# Reading Mutations at a Minibinder Interface with an IclR Regulator

The target is an IclR family transcriptional regulator from Lactobacillaceae. Its site consists mostly of loops carrying F122, L124 and Q125, the stretch from D162 to N167, and E192 to G197, along with P220 in a strand and S222 and R223 in a helix.

Target sequence: MNDELNKTVINTFKIIDVIANAKDSVGISNLSVAVSLPKTTVFRLISTLKYLNIIFEDKDKKYSLGSTFLKYVNRVKSKNSLVEIALPFMNQFSKKIKETINLGILYNSQVVYLKSIEGENFSLQVKLMPVAPLYCSSMGKIFLATFSEKQLTHYFATCNLDKKTVNTINNETVLRKEVLAIKKEKIAYDNEEAEYGLSCIAVPIIKCNKVVAAISVSGPTSRMQVRGLKQIKMELENTAQKIIKSLHEENIDDLYINEADF

Starting minibinder: SEAEEMLAELQALYYALRRGYNEAKAEGDKQIFKFLLDQLTALESKAREFLKKVKDPRIRREIEKLIEKIKALKEEVENN

A model of the two together, with the target as the first chain:
Amino acid sequence: MNDELNKTVINTFKIIDVIANAKDSVGISNLSVAVSLPKTTVFRLISTLKYLNIIFEDKDKKYSLGSTFLKYVNRVKSKNSLVEIALPFMNQFSKKIKETINLGILYNSQVVYLKSIEGENFSLQVKLMPVAPLYCSSMGKIFLATFSEKQLTHYFATCNLDKKTVNTINNETVLRKEVLAIKKEKIAYDNEEAEYGLSCIAVPIIKCNKVVAAISVSGPTSRMQVRGLKQIKMELENTAQKIIKSLHEENIDDLYINEADF
Amino acid sequence: SEAEEMLAELQALYYALRRGYNEAKAEGDKQIFKFLLDQLTALESKAREFLKKVKDPRIRREIEKLIEKIKALKEEVENN
Repeated sequence: MNDELNKTVINTFKIIDVIANAKDSVGISNLSVAVSLPKTTVFRLISTLKYLNIIFEDKDKKYSLGSTFLKYVNRVKSKNSLVEIALPFMNQFSKKIKETINLGILYNSQVVYLKSIEGENFSLQVKLMPVAPLYCSSMGKIFLATFSEKQLTHYFATCNLDKKTVNTINNETVLRKEVLAIKKEKIAYDNEEAEYGLSCIAVPIIKCNKVVAAISVSGPTSRMQVRGLKQIKMELENTAQKIIKSLHEENIDDLYINEADF
Repeated sequence: SEAEEMLAELQALYYALRRGYNEAKAEGDKQIFKFLLDQLTALESKAREFLKKVKDPRIRREIEKLIEKIKALKEEVENN
């Protein structure tokens, strides 16, 4: 965690995300467990969010999203957004492959997850932050492959290449070689580089000869191998082509992703 | 069954983490240990969530054994 970040703001949005994604309204005990914070801390954050009408408290002391978000909806340019266009094809993929499919963009030398659709009811992956580093994520390596030599040199001079597993590529020379292969093959792999037991495959979303986003499939290494990596790769590539075609057909000139789409 | 498949997946991840610990220890890559602890903590949480949902006493007992194995591995990592 960067010490310049305000943990209270981060924790506040973790609470909002749990409430937003819940099937029904959520009680304080479930929130405390879900965000790994003491109930007293959650209570103080919830009290502030309630005061601001960001969340609503029902008669049973359970919480749901409040009406303040309605003020922002008309300011969001969501029609024909990348997420809106990609979503039906990501859903088709999820139903067929039954592993998590992710959509991400490059921002501030990180992968920003715009949308994730979980494929199985039980997910072994815990995602605490909406971002991932470039060097050890499959989508991140897709984005590294778009970097000029100057951009790569800057990235390696400024990033912290933590070795998270014995498979993590944290050597500049080795990673540059992998990036060159990705440029040619238009596919990237995370073979337990970020987490043990987890594998990912990513492909670019290309518009006008520029990579504007990436999609990835992630799941347990054992389950991915049983389903067949070749079949998963082919279906992911097919999904990417459908998204690319739809982006072209909708004549999207500006893929600007406003802050509300995050 | 679905419950047996979920148990097997949790067990497979535990053994992947056990293998990862042994490899990191053999290579002297102690920087990996903090990330192993994070993964083990997440796995423990998932196993406890699963335990709440499962009714079959046999499967529940296997989940409890797994949780104890996870806790023991966390201690091994912390002591290195």

The binder has 80 residues, so every residue numbered above 80 here belongs to the target. Each round mutates the parent, meaning the best design so far. All structures are models, and their binding effects are calculated rather than measured.

## Round 1

Problem: What does E23->I + I32->Y, one mutation each in helices 1 and 2, do to binding?

Solution: Predicted affinity falls sharply. In the parent, E23 rests against V166, and I32 nestles among target residues K163 to V166 and Y196. The variant cannot be placed reliably. Tyrosine may be too bulky for that niche, but the two effects cannot be separated here.

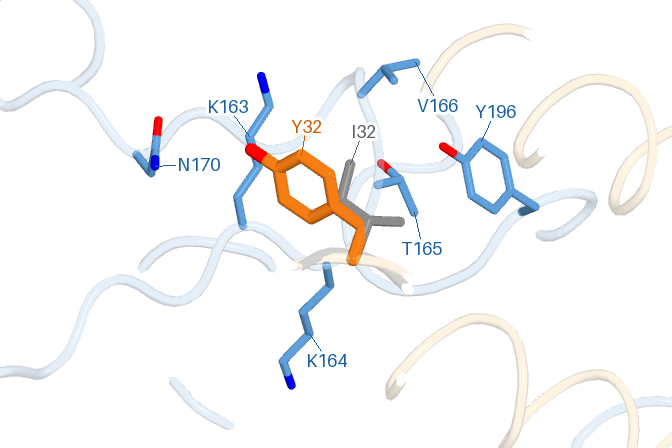
I32->Y overlaid on the parent's pose near K163 to V166 and Y196, with the old side chain gray, the new one orange and target residues blue. Each close-up shows one of several predicted models, with close polar atoms joined by dashes; a bond that most other predictions lack is treated as absent in the text.

## Round 2

Problem: How does A24->L in helix 1 fare?

Solution: It is predicted to be very harmful. A24 only grazes V166, and leucine might seem a natural partner for valine, yet no dependable binding pose emerges. The position may have little spare room.

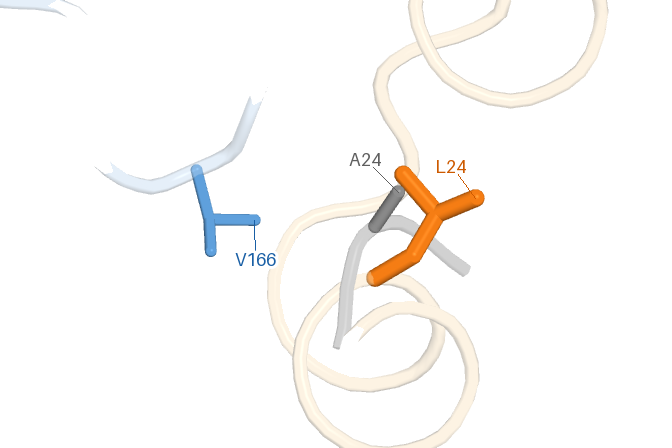
A24->L beside the target's V166.

## Round 3

Problem: What follows from A16->G + I32->M?

Solution: By the model, this variant is far less likely to bind. A16 lightly touches Y196 and G197, while I32 sits against the K163 to V166 loop. The new pose is uncertain. Glycine could loosen helix 1, and flexible methionine could fit the loop less well than branched isoleucine.

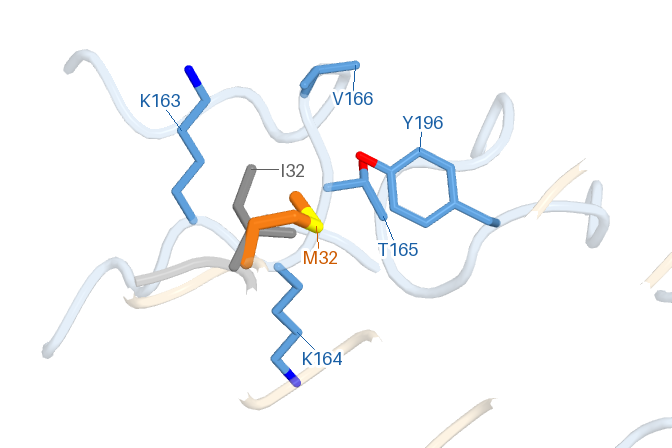
I32->M overlaid on the parent's pose, with K163 to V166 and Y196.

## Round 4

Problem: What is the effect of A12->N in helix 1?

Solution: The mutation is predicted to be helpful, and it joins the parent. Both side chains merely brush S222, so the contacts do not explain the gain, although an amide is a reasonable neighbor for a serine hydroxyl.

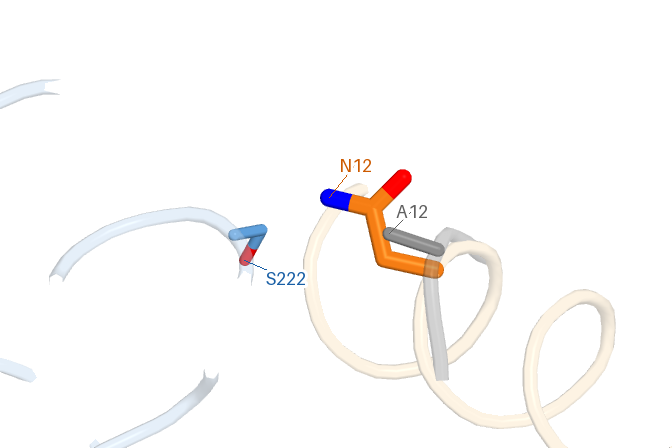
A12->N beside the target's S222.

## Round 5

Problem: How does I32->Y do on its own?

Solution: Predicted affinity drops steeply. Tyrosine keeps isoleucine's contacts with K163 to V166 and adds a hydrogen bond to K163, while the binder's R19 gains a salt bridge to E192. However, D29 loses its salt bridge to K163, and Q31 loses contact with that lysine too. The large ring probably disturbs the arrangement around K163, which may also account for round 1.

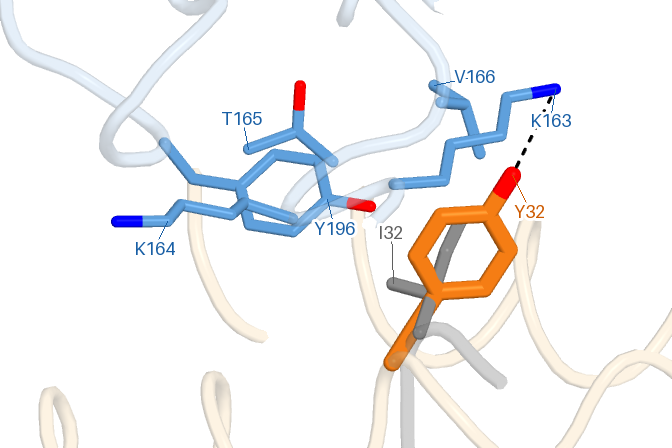
I32->Y with K163 to V166 and Y196.

## Round 6

Problem: What happens with L10->F + G20->Y in helix 1, together with F35->Y + L36->M in helix 2 in the same variant?

Solution: The set is predicted to be harmful. F10 reaches F122 as well as L124. Where glycine scarcely met Y196, Y20 lies against V166, E192 and Y196 and hydrogen-bonds to N167 and E192. Y35 hydrogen-bonds to D162 but gives up phenylalanine's contact with K163, and M36 stays on Y196.

Meanwhile, E23 comes away from V166 and I32 from K164. The added bulk may displace existing packing, though no single mutation can be blamed.

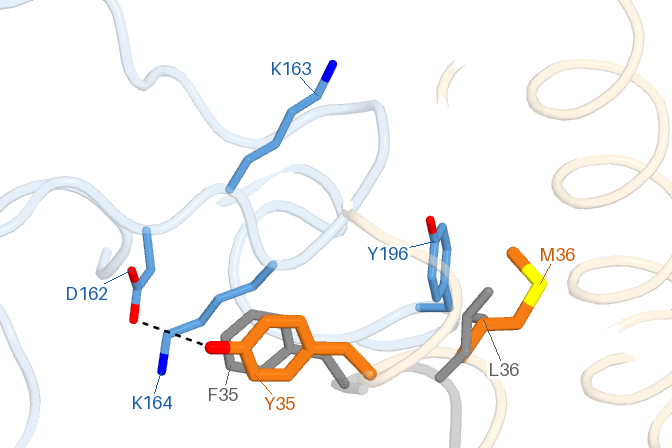
F35->Y + L36->M with D162, K163, K164 and Y196.

## Round 7

Problem: Does E27->S + Q31->E change the outlook?

Solution: Predicted affinity rises, and both mutations are carried forward. E27 has only marginal contact with K163 and V166 in the parent, and S27 has no lasting target contact. E31 lies against K163 as glutamine did, now with a charge that may suit the lysine.

Elsewhere, N12 hydrogen-bonds to S222, R19 pairs with E192, and K46 meets L124. The benefit may come from a better overall seating.

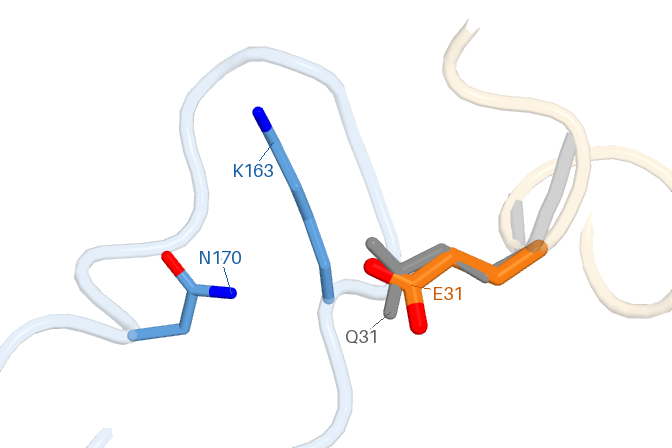
Q31->E with K163 and N170.

## Round 8

Problem: What comes of N12->A + L13->M + F35->N + Q39->K?

Solution: Binding becomes much less likely, by the model, with no trustworthy pose. Four working positions change at once. In the parent, N12 bonds to S222, L13 contacts L124 and Q125, F35 covers D162 to K164, and Q39 hydrogen-bonds to the Y196 backbone. Alanine cannot make the side-chain bond to S222, but any of the four could contribute.

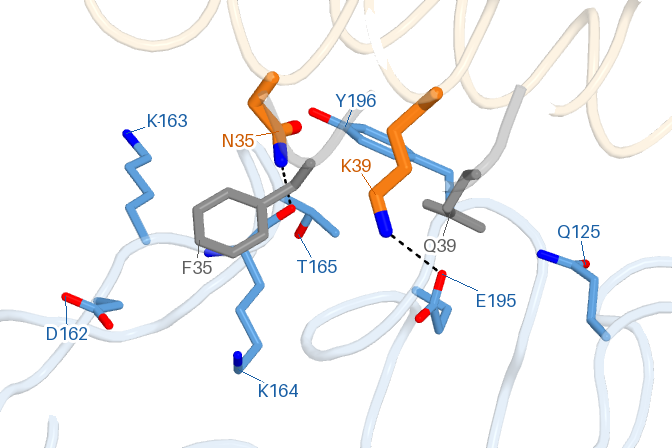
F35->N + Q39->K with target residues including D162 to T165, E195 and Y196.

## Round 9

Problem: How does L10->A + I32->V + F35->Q + K46->F compare with the parent?

Solution: This combination is predicted to be helpful and becomes the new parent. V32 keeps isoleucine's contacts with K163 to V166 using a smaller branched side chain. Q35 leaves D162 and K163, stays on K164, reaches Y196 and hydrogen-bonds to the A194 backbone.

A10 largely gives up leucine's contact with L124, while F46 covers both F122 and L124, where lysine met only L124. The ring plausibly takes over this hydrophobic patch, though the credit belongs to the set. The gain comes despite losing the salt bridge from R19 to E192.

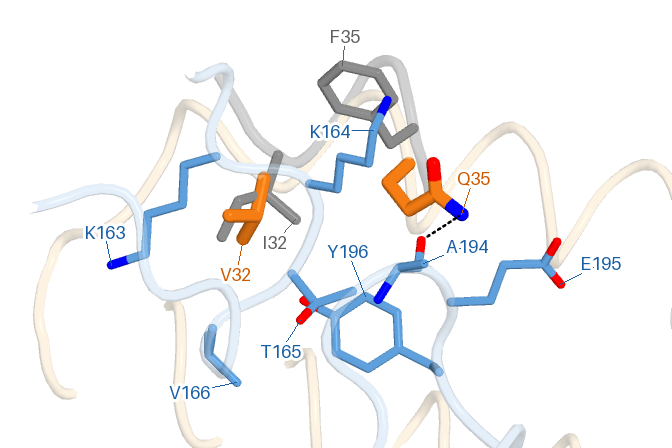
I32->V + F35->Q with K163 to V166 and A194 to Y196.

## Round 10

Problem: What does E9->I + L36->Y do?

Solution: A large fall in affinity is predicted, and the pose becomes uncertain. In the parent, E9 lies against F122 and P220, hydrogen-bonds to S222 and forms a salt bridge with R223. Isoleucine can supply neither polar interaction. Tyrosine may also crowd Y196, which L36 normally touches.

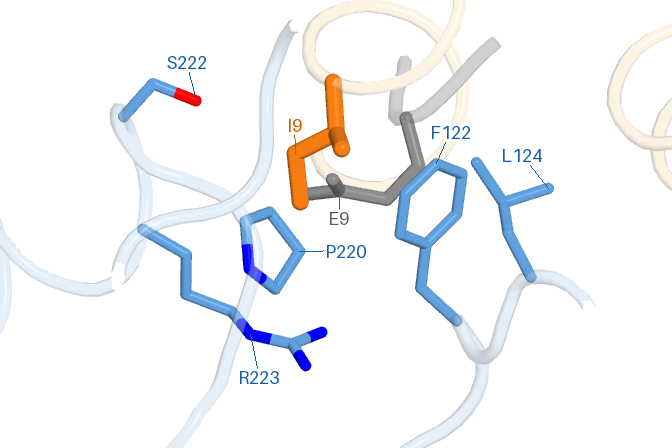
E9->I with F122, L124, P220, S222 and R223.

## Round 11

Problem: What is the result of V32->Y + Q39->W, both in helix 2?

Solution: The pair is predicted to be strongly harmful. V32 fits against K163 to V166, and Q39 contacts E195 and Y196, bonding to the latter's backbone. With the aromatic replacements, no convincing pose is found. Tyrosine at 32 already fared badly alone, so tryptophan's own effect remains unclear.

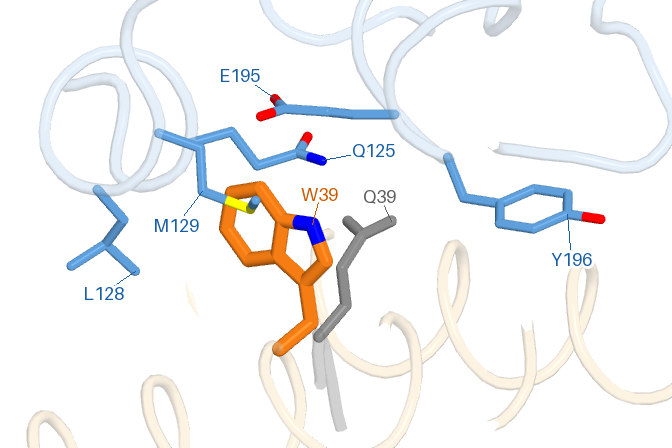
Q39->W with Q125, L128, M129, E195 and Y196.

## Round 12

Problem: How does the design respond to L13->V + L17->Y + Q35->R + L43->Y?

Solution: It is far less likely to bind, by the model. V13 retains leucine's contacts with L124 and Q125. Y17 stays on Y196 and adds a hydrogen bond to E195, and Y43 presses on L124, which leucine only skimmed. R35 forms a salt bridge with D162 but abandons K164, Y196 and the A194 backbone.

Q39 also loses its backbone bond to Y196, and V32 leaves K164. The new interactions, including R19 pairing with E192 again, apparently cannot replace these anchors.

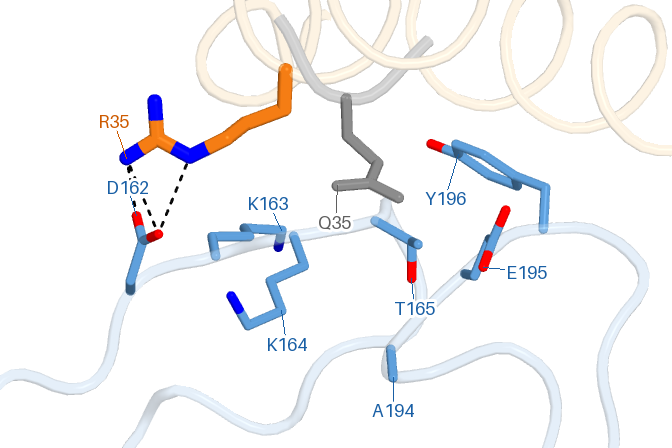
Q35->R with D162 to T165 and A194 to Y196.

## Round 13

Problem: What about A24->E in helix 1?

Solution: Predicted affinity falls. Unlike alanine, glutamate makes firm contact with V166 and a salt bridge to K163. Yet D29 loses its own bridge to K163, E31 leaves that lysine, and V32 leaves K164. Together with round 2, this suggests that larger side chains at 24 upset the fit against this loop.

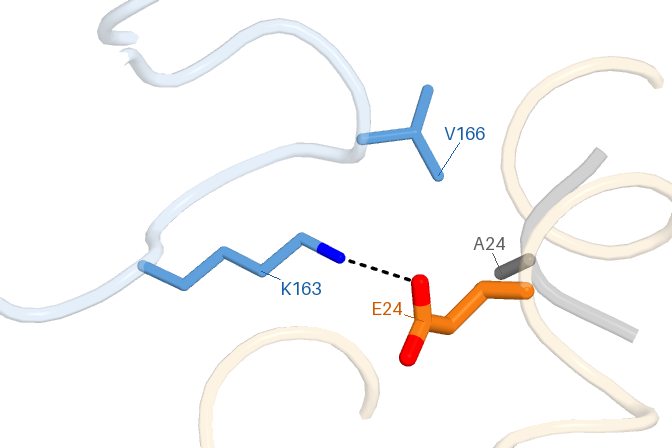
A24->E with K163 and V166.

## Round 14

Problem: Where does E9->K + A10->V + A16->Q + Q35->E lead?

Solution: The model predicts serious harm and gives no reliable pose. K9 puts a positive charge where glutamate paired with R223. A10 and A16, which sit lightly against L124 and the Y196 region respectively, both grow. E35 lacks the amide that lets glutamine donate a hydrogen bond to the A194 backbone. Each is a plausible cost, but none is isolated.

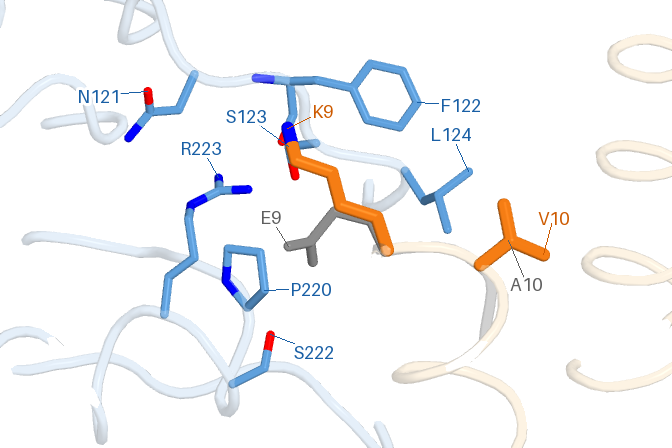
E9->K + A10->V overlaid on the parent's pose, with N121 to L124, P220, S222 and R223.

## What the target wants from a binder

The best design is the one from round 9, carrying L10->A + A12->N + E27->S + Q31->E + I32->V + F35->Q + K46->F. It is predicted to bind far better than the start, with a confidently modelled interface.

Final minibinder: SEAEEMLAEAQNLYYALRRGYNEAKASGDKEVFKQLLDQLTALESFAREFLKKVKDPRIRREIEKLIEKIKALKEEVENN

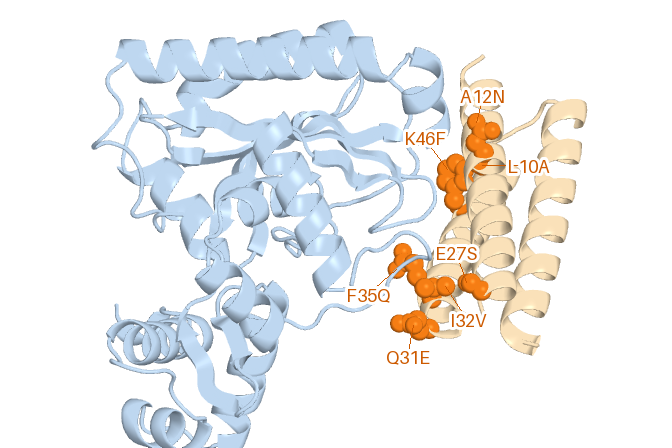
The whole final complex, with the target pale blue, the binder pale orange and side chains that differ from the start as orange spheres.

The predictions favor a compact branched residue at binder position 32 against K163 to V166, with acidic D29 and E31 beside K163 and E23 against V166. Around Y196, they favor leucines at 17 and 36, plus glutamines at 35 and 39 that bond to the target's backbone. M6, L13 and F46 cover the hydrophobic F122 and L124 patch, while acidic E9 and polar N12 engage R223 and S222. Many of these preferences rest on combined mutations or retained contacts.

The clearest things to avoid are tyrosine at 32 and leucine or glutamate in place of A24. Removing the acid at 9 or the amide at 39 also looks risky. In these models, a new salt bridge or hydrogen bond does not pay when it disrupts the fit around K163, K164 and Y196.